The target was a LuxR family transcriptional regulator from the Terrabacteria group.

Target sequence: MVLMDLRLGPGLSGVETTRRLLTLRPVPRVLVVTNHDTDADILAAIEAGASGYLLKDTPPTELIAAVHAAAAGESALSPMVATRLMSRMRAPADAVLTAREIDVLVEVAAGHSNREIAKRLLLSEMTVKSHLVHIFSKLGVRSRTAAVDRARRDGLIG

Starting binder sequence: SREEAEKVIDRIISKVKRILRSDKVKEEVYTVGGVLIKSFRTKNHLIIAIFPEDDKEMKRIFKEVIEQLKKEDQ

The two are predicted to dock like this:
Amino acid sequence: MVLMDLRLGPGLSGVETTRRLLTLRPVPRVLVVTNHDTDADILAAIEAGASGYLLKDTPPTELIAAVHAAAAGESALSPMVATRLMSRMRAPADAVLTAREIDVLVEVAAGHSNREIAKRLLLSEMTVKSHLVHIFSKLGVRSRTAAVDRARRDGLIG
Amino acid sequence: SREEAEKVIDRIISKVKRILRSDKVKEEVYTVGGVLIKSFRTKNHLIIAIFPEDDKEMKRIFKEVIEQLKKEDQ
Repeated sequence: MVLMDLRLGPGLSGVETTRRLLTLRPVPRVLVVTNHDTDADILAAIEAGASGYLLKDTPPTELIAAVHAAAAGESALSPMVATRLMSRMRAPADAVLTAREIDVLVEVAAGHSNREIAKRLLLSEMTVKSHLVHIFSKLGVRSRTAAVDRARRDGLIG
Repeated sequence: SREEAEKVIDRIISKVKRILRSDKVKEEVYTVGGVLIKSFRTKNHLIIAIFPEDDKEMKRIFKEVIEQLKKEDQ
């Protein structure tokens, strides 16, 4: 697992470094930790496939939890970072997966049926199906398998 | 220049690839163009930190992560 600052020095792109790291075999998990990046830099790191994004002032317990989540292939975004991303993507806000949609997609990746997901998340099966339709539209895919594959390639889930 | 920056990034990637291939070395440190690449390996974990060599906060963060992982392996 890689802990990386986006600001590596003059002209040195942490986003480009992230992209190149993710071409390695075995593929390392990349957790970005930094102080003062624009919302555009945060978005670019997530789009490049980083497993998470934290600020350097993140409390130690949250930092350690994020390290474990990223190493397990889960997404590790602090609530503040998640909020900033949602704010900056307001114009295409419908293209961003909601927290509930991420919860559903994690259960799909675990191999659970719509009925099992509904039970685990305290939703109706119709609500789960509705979430999946929106997930497919937002990810630009047409199947559960494609949604999981795309989400894993994009670093949204493990 | 952009070409020089890309060469530094290539060297960073090369060092990470070397660390990923190294299965028995507990700690490695490289400096490339003012960037530190530090690794720490246990039975269950490999952590690689990549940050500017003058970044005291990242040095502290890496140390904290290592200390917690050592406790978990005991």

All structures and effects on binding described here were computed predictions, not measurements.

The first variant combined I to M at position 9 with I to V at position 12, both in the binder's first helix. I9 had rested against target T17 and R20, while I12 only grazed T17. Predicted affinity was essentially unchanged, and the starting design remained the running best. The longer M9 also reached target L12 and E16, V12 made no lasting contact, and binder E6 gained a salt bridge to target R20. Binder V35 lost target L8, so gains and losses may have cancelled.

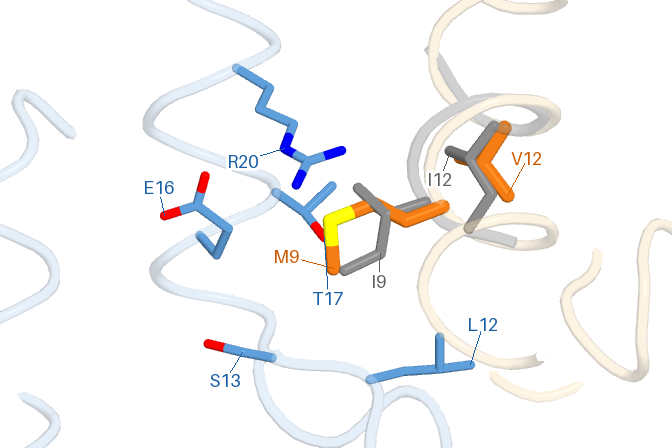
I to M at position 9 and I to V at position 12, with old side chains in gray, new ones in orange, and target L12, E16, T17 and R20 in blue. Dashes in these pictures mark polar contacts in a single prediction; the description keeps to bonds found in a majority of the models.

N to L at position 44 altered a loop residue that had no stable contact with the target. This variant ranked higher and became the running best. The leucine did not engage the target either, so the contacts offered no explanation for the gain.

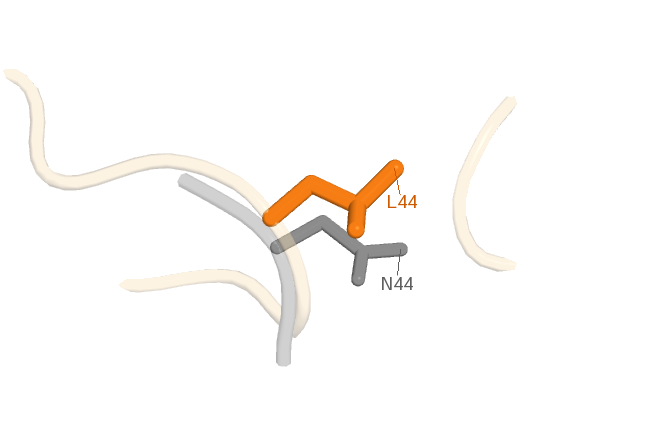
N to L at position 44, with no target residue near enough to be drawn.

With L44 in place, V to T at position 8 was paired with I to V at position 13. In the first helix, V8 had lain against target L12, and I13 against target R20, L21 and L24. Computed binding held level, and neither replacement was kept. Both new residues retained these partners, suggesting tolerance for a hydroxyl at 8 and a shorter branched side chain at 13.

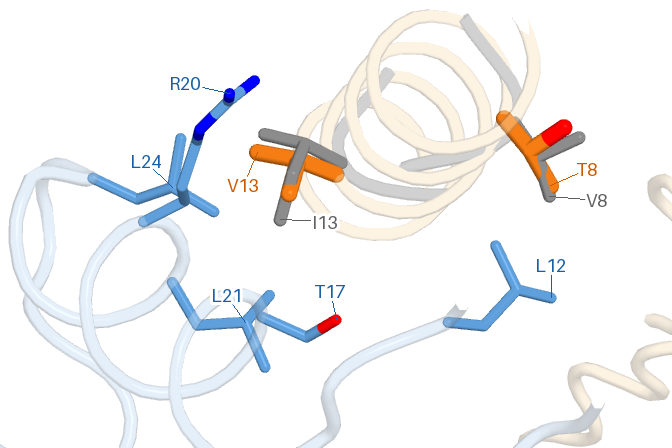
V to T at position 8 and I to V at position 13, beside target L12, R20, L21 and L24.

Next came L to Q at position 20, in the first helix, and T to G at position 42, in a loop. Binder L20 had packed against target L24, whereas T42 had no regular partner. The calculation favored this variant, and both replacements entered the running best. Q20 formed a hydrogen bond to the backbone of target P26, while G42 stayed out of contact. An amide can satisfy a loop carbonyl as leucine cannot, a plausible source of the gain, although this variant did not separate the two replacements.

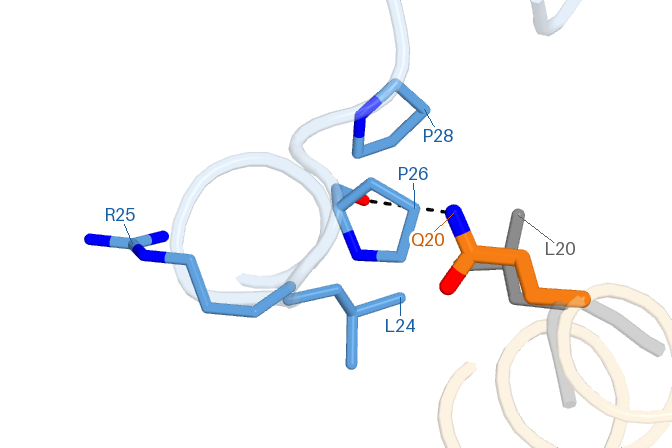
L to Q at position 20, with target L24, R25, P26 and P28.

In the binder's third strand, I to Q at position 50 was combined with P to N at position 52. I50 had contacted target V2 and L21 and made backbone hydrogen bonds with L3 and D5; P52 had rested on target D5 and L8. Predicted affinity was far lower, and the pair was dropped. Q50 merely brushed target D5 and L8, its backbone bonds gone, and N52 disengaged. Binder I47 lost target M1, while binder L44 met M1 and A71. Polar side chains probably disturbed the pairing between binder and target strands, though neither replacement could be blamed alone.

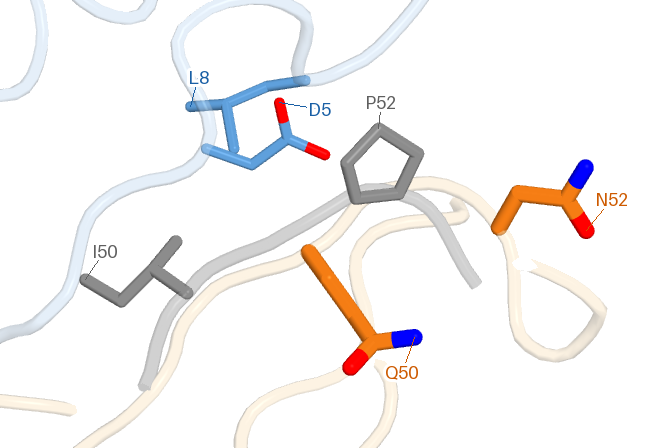
I to Q at position 50 and P to N at position 52 near target D5 and L8, with the old binder superposed on the new pose.

K to N at position 17 shortened a first-helix residue that leaned on target L24. The variant ranked alongside the running best and was not retained. N17 still touched L24, which suggested that this contact needed neither the length nor the charge of lysine.

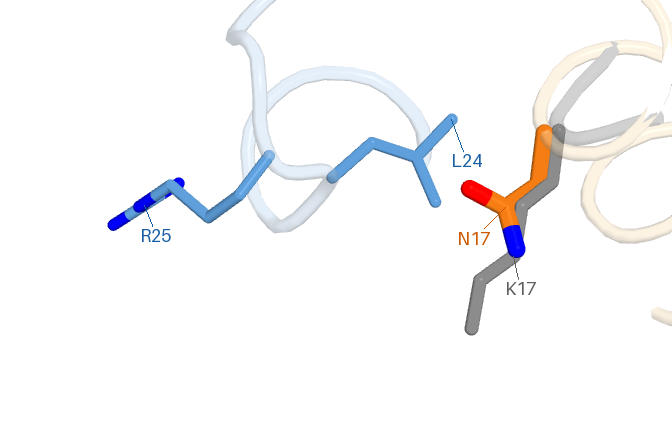
K to N at position 17, beside target L24 and R25.

K to N at position 17 then recurred with K to H at position 38. K17 had touched target L24, while K38, in the second strand, had no persistent contact. The calculation showed no real preference, and the running best stood. N17 kept L24 and H38 remained unengaged; a new contact between binder H45 and target A71 brought no evident benefit.

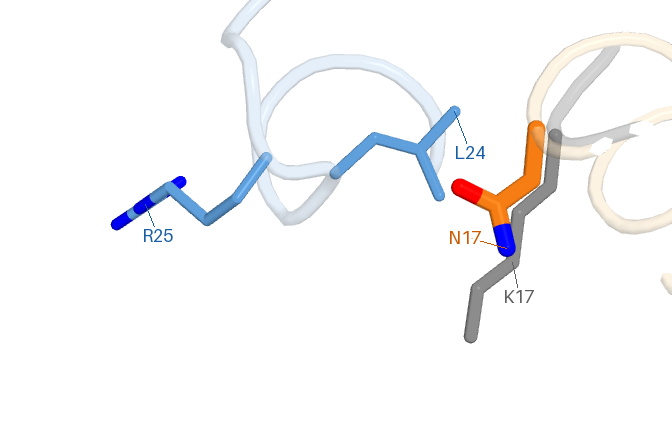
K to N at position 17, with target L24 and R25 drawn.

D to I at position 55 replaced a loop aspartate that formed a salt bridge with target K56 while lying near the like-charged target D5. Computed binding went down sharply, so D55 was retained. I55 found no stable partner. Binder E57 lost its hydrogen bond to target N35, and binder I47 and P52 lost target M1 and L8 respectively, although binder F62 gained target L3. The salt bridge apparently mattered more than any repulsion from D5, perhaps because it also positioned the neighbouring strand and helix.

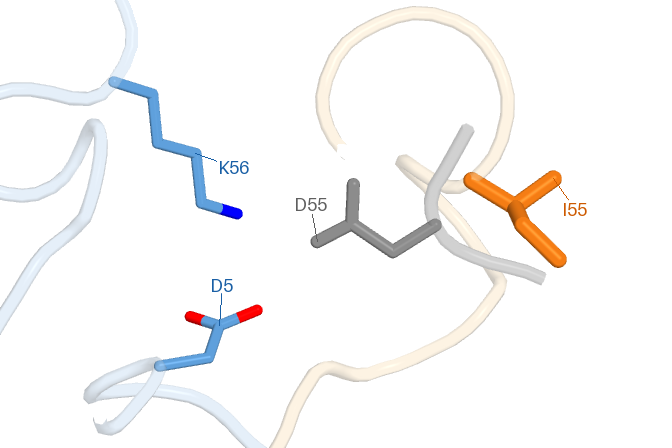
D to I at position 55, with target D5 and K56.

Another variant joined Q to L at position 20 with I to V at position 47. Q20 had bonded to the backbone of target P26, and I47, in the third strand, had contacted target M1 and L3. The variant underperformed in silico and was set aside. L20 only skimmed target L24 and P26, whereas V47 kept both partners. Binder V16 lost target L24, though binder I9 and I50 gained target T17 and L8 respectively. The missing hydrogen bond was a likely cause, but a cost from valine could not be excluded.

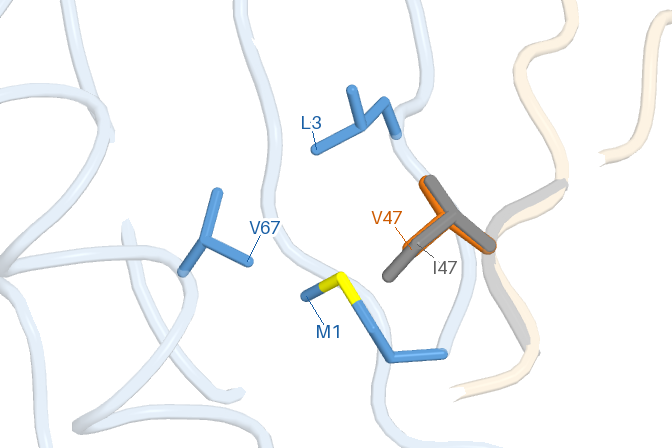
I to V at position 47, with target M1, L3 and V67.

I to V at position 47 was also tested with K to N at position 17, where the old residues had touched target M1 and L3, and target L24, respectively. Predicted affinity stayed about the same, and neither was adopted. Those contacts persisted, and binder H45 again met target A71. Since valine was tolerated here, the preceding decline more probably arose from removing Q20.

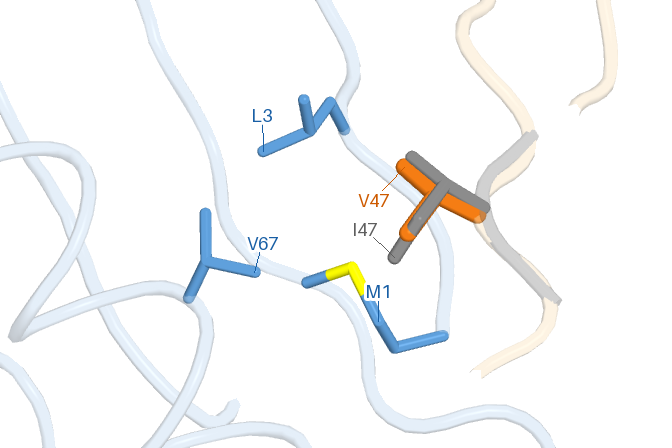
I to V at position 47, shown against target M1, L3 and V67.

In the binder's second helix, E to I at position 64 changed a residue in glancing contact with target P60 and I64. The ranking hardly moved, leaving the running best as it was. The new isoleucine settled against P60, but this apparently peripheral nonpolar contact seemed to add little.

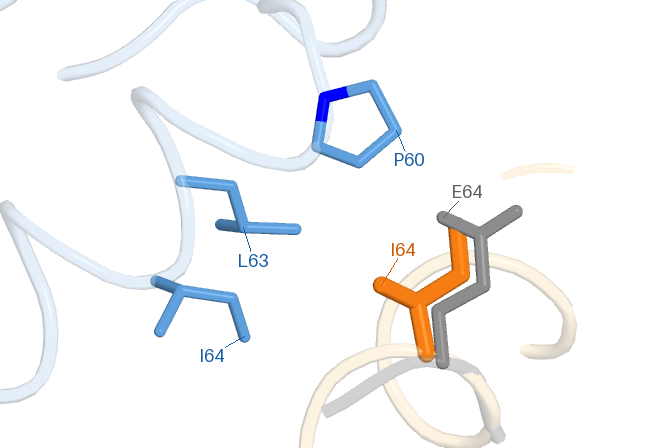
E to I at binder position 64, near target P60, L63 and I64.

V to L at position 8 and V to F at position 65 enlarged two nonpolar residues. V8 had contacted target L12, and V65, in the second helix, had sat among target L3, L63, I64 and V67. This variant ranked lower and was discarded. Both larger residues kept their partners, but binder I61 lost target L63, while binder H45 and E72 gained target V67 and I64 respectively. The phenyl ring may have crowded an already filled patch and shifted the helix, although its effect was not isolated from that of the leucine.

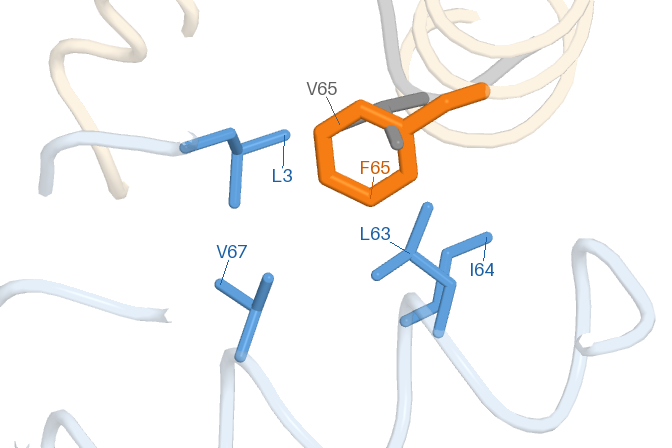
V to F at position 65, among target L3, L63, I64 and V67.

I to V at position 13 was next accompanied by K to V at position 43. I13 had lain against target R20, L21 and L24, and loop residue K43 had lacked a steady partner. Computed binding was much the same, and the running best was kept. V13 preserved its contacts, V43 made none, and binder I9 picked up target T17, again suggesting that either branched residue could serve at 13.

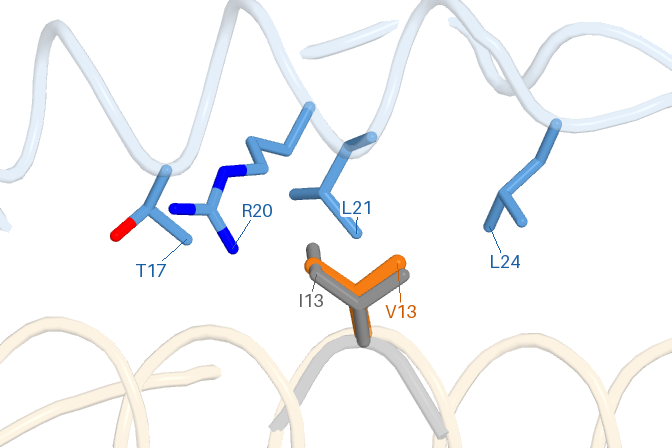
I to V at position 13, with target T17, R20, L21 and L24.

Within the first helix, K to N at position 17 was combined with R to L at position 21. K17 had rested on target L24, and R21 had made no consistent contact. The variant performed on a par with the running best in silico and was not carried forward. N17 held L24, while the new leucine grazed target R25 and P26, probably too lightly to matter.

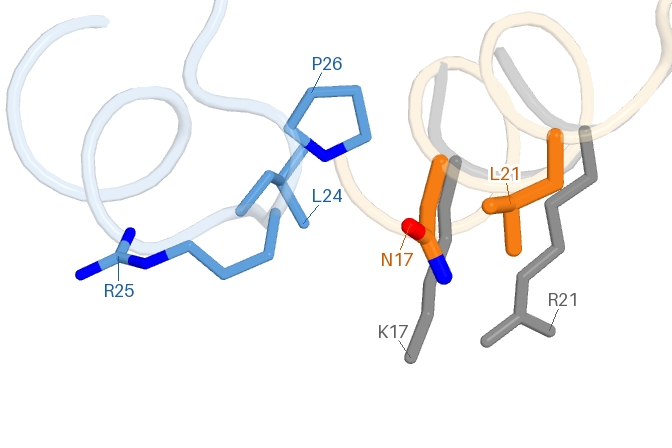
K to N at position 17 and R to L at position 21, beside target L24, R25 and P26.

A to E at position 5 lengthened a first-helix residue that just reached target G11 and L12. The calculation neither favored nor disfavored it, and alanine stayed. E5 packed against both residues and hydrogen-bonded to the backbone of target S13, and binder I9 gained target L12. The cost of drawing a carboxylate away from water may have offset these additions.

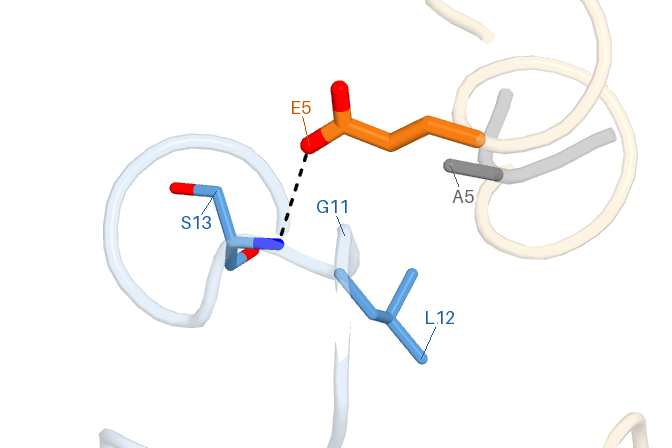
A to E at position 5, with target G11, L12 and S13.

L to M at position 69 concerned a second-helix residue in faint contact with target H68. No appreciable change in predicted affinity followed, and leucine was retained. The flexible methionine lay more closely against H68, but tighter packing there appeared to count for little.

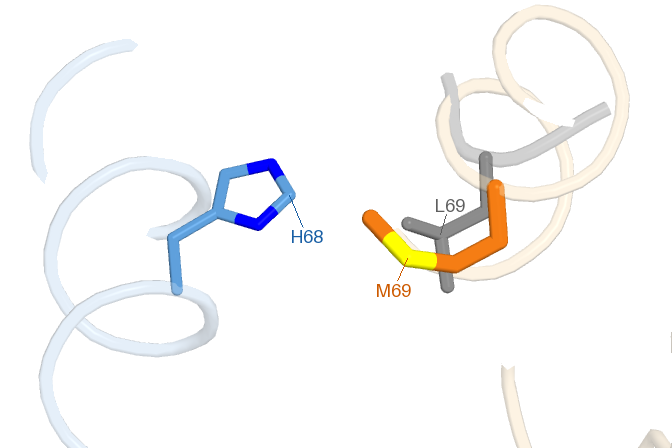
L to M at position 69, beside target H68.

I to Y at position 50 placed an aromatic ring where isoleucine had contacted target V2 and L21 and paired with the backbone of target L3 and D5. The variant ranked far lower and was rejected. Y50 kept the backbone bonds and V2 but touched target M4 instead of L21; binder A49 and P52 gained target L3 and R7 respectively. Strand pairing alone thus seemed insufficient. Together with the glutamine variant, this suggested a site suited to a compact, wholly nonpolar side chain.

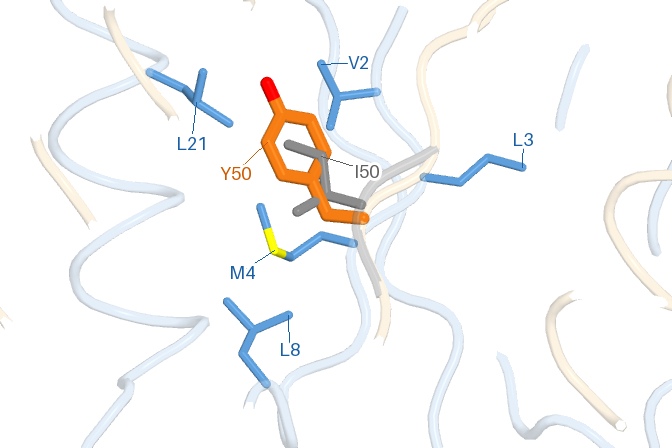
I to Y at position 50, among target V2, L3, M4, L8 and L21.

Q to T at position 20 was paired with E to D at position 72. Q20 had hydrogen-bonded to the backbone of target P26, and E72, in the second helix, to target H68. Computed binding went down, and neither replacement was kept. D72 maintained its bond, but T20 lost touch with the target, and binder V16 lost target L24. Threonine was probably too short to reach P26. This agreed with the leucine variants, although position 20 was never changed alone.

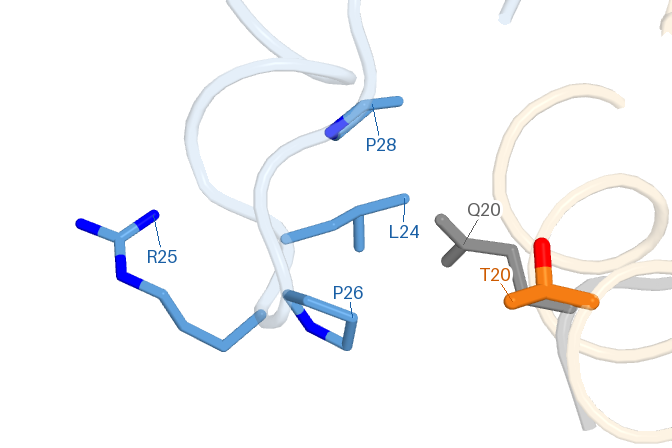
Q to T at position 20, with target L24, R25, P26 and P28.

The best design overall ranked higher than the start and carried L to Q at position 20, T to G at position 42 and N to L at position 44. Its interface was predicted with confidence.

Final binder sequence: SREEAEKVIDRIISKVKRIQRSDKVKEEVYTVGGVLIKSFRGKLHLIIAIFPEDDKEMKRIFKEVIEQLKKEDQ

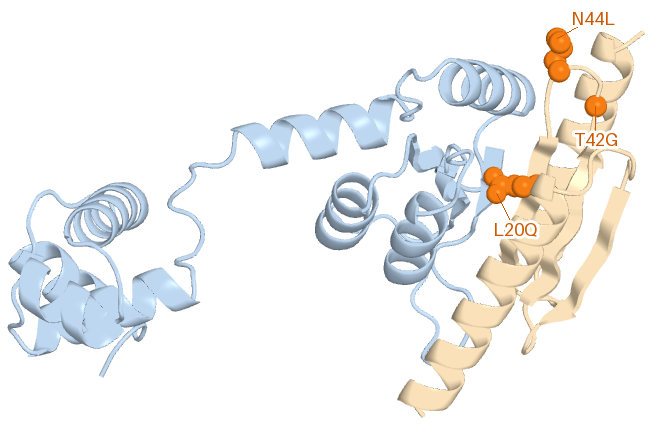
The final complex, with the target in pale blue, the binder in pale orange and the side chains that differ from the start as orange spheres.

Taken together, the predictions favored a binder whose L46, I48 and I50 paired through the backbone with target M1, L3 and D5, flanked by two helices. The first helix laid I13 and V16 on target L21 and L24 and bridged D10 to target R20; the second set M58, I61 and V65 against the target surface around V33, K56, L63 and V67. The preferred side chains were a compact aliphatic at 50, an aspartate at 55 facing target K56 and, less certainly, a glutamine at 20 reaching the target P26 backbone and a small nonpolar residue at 65. G42 and L44 belonged to favored variants without an evident interface role. Binder positions 13, 17 and 47 tolerated shorter residues, and added contacts at 5, 64 and 69 gave no computed advantage. The calculation disfavored variants that made 50 and 52 polar, put aromatic bulk at 50 or 65, removed the charge at 55, or gave up the amide at 20.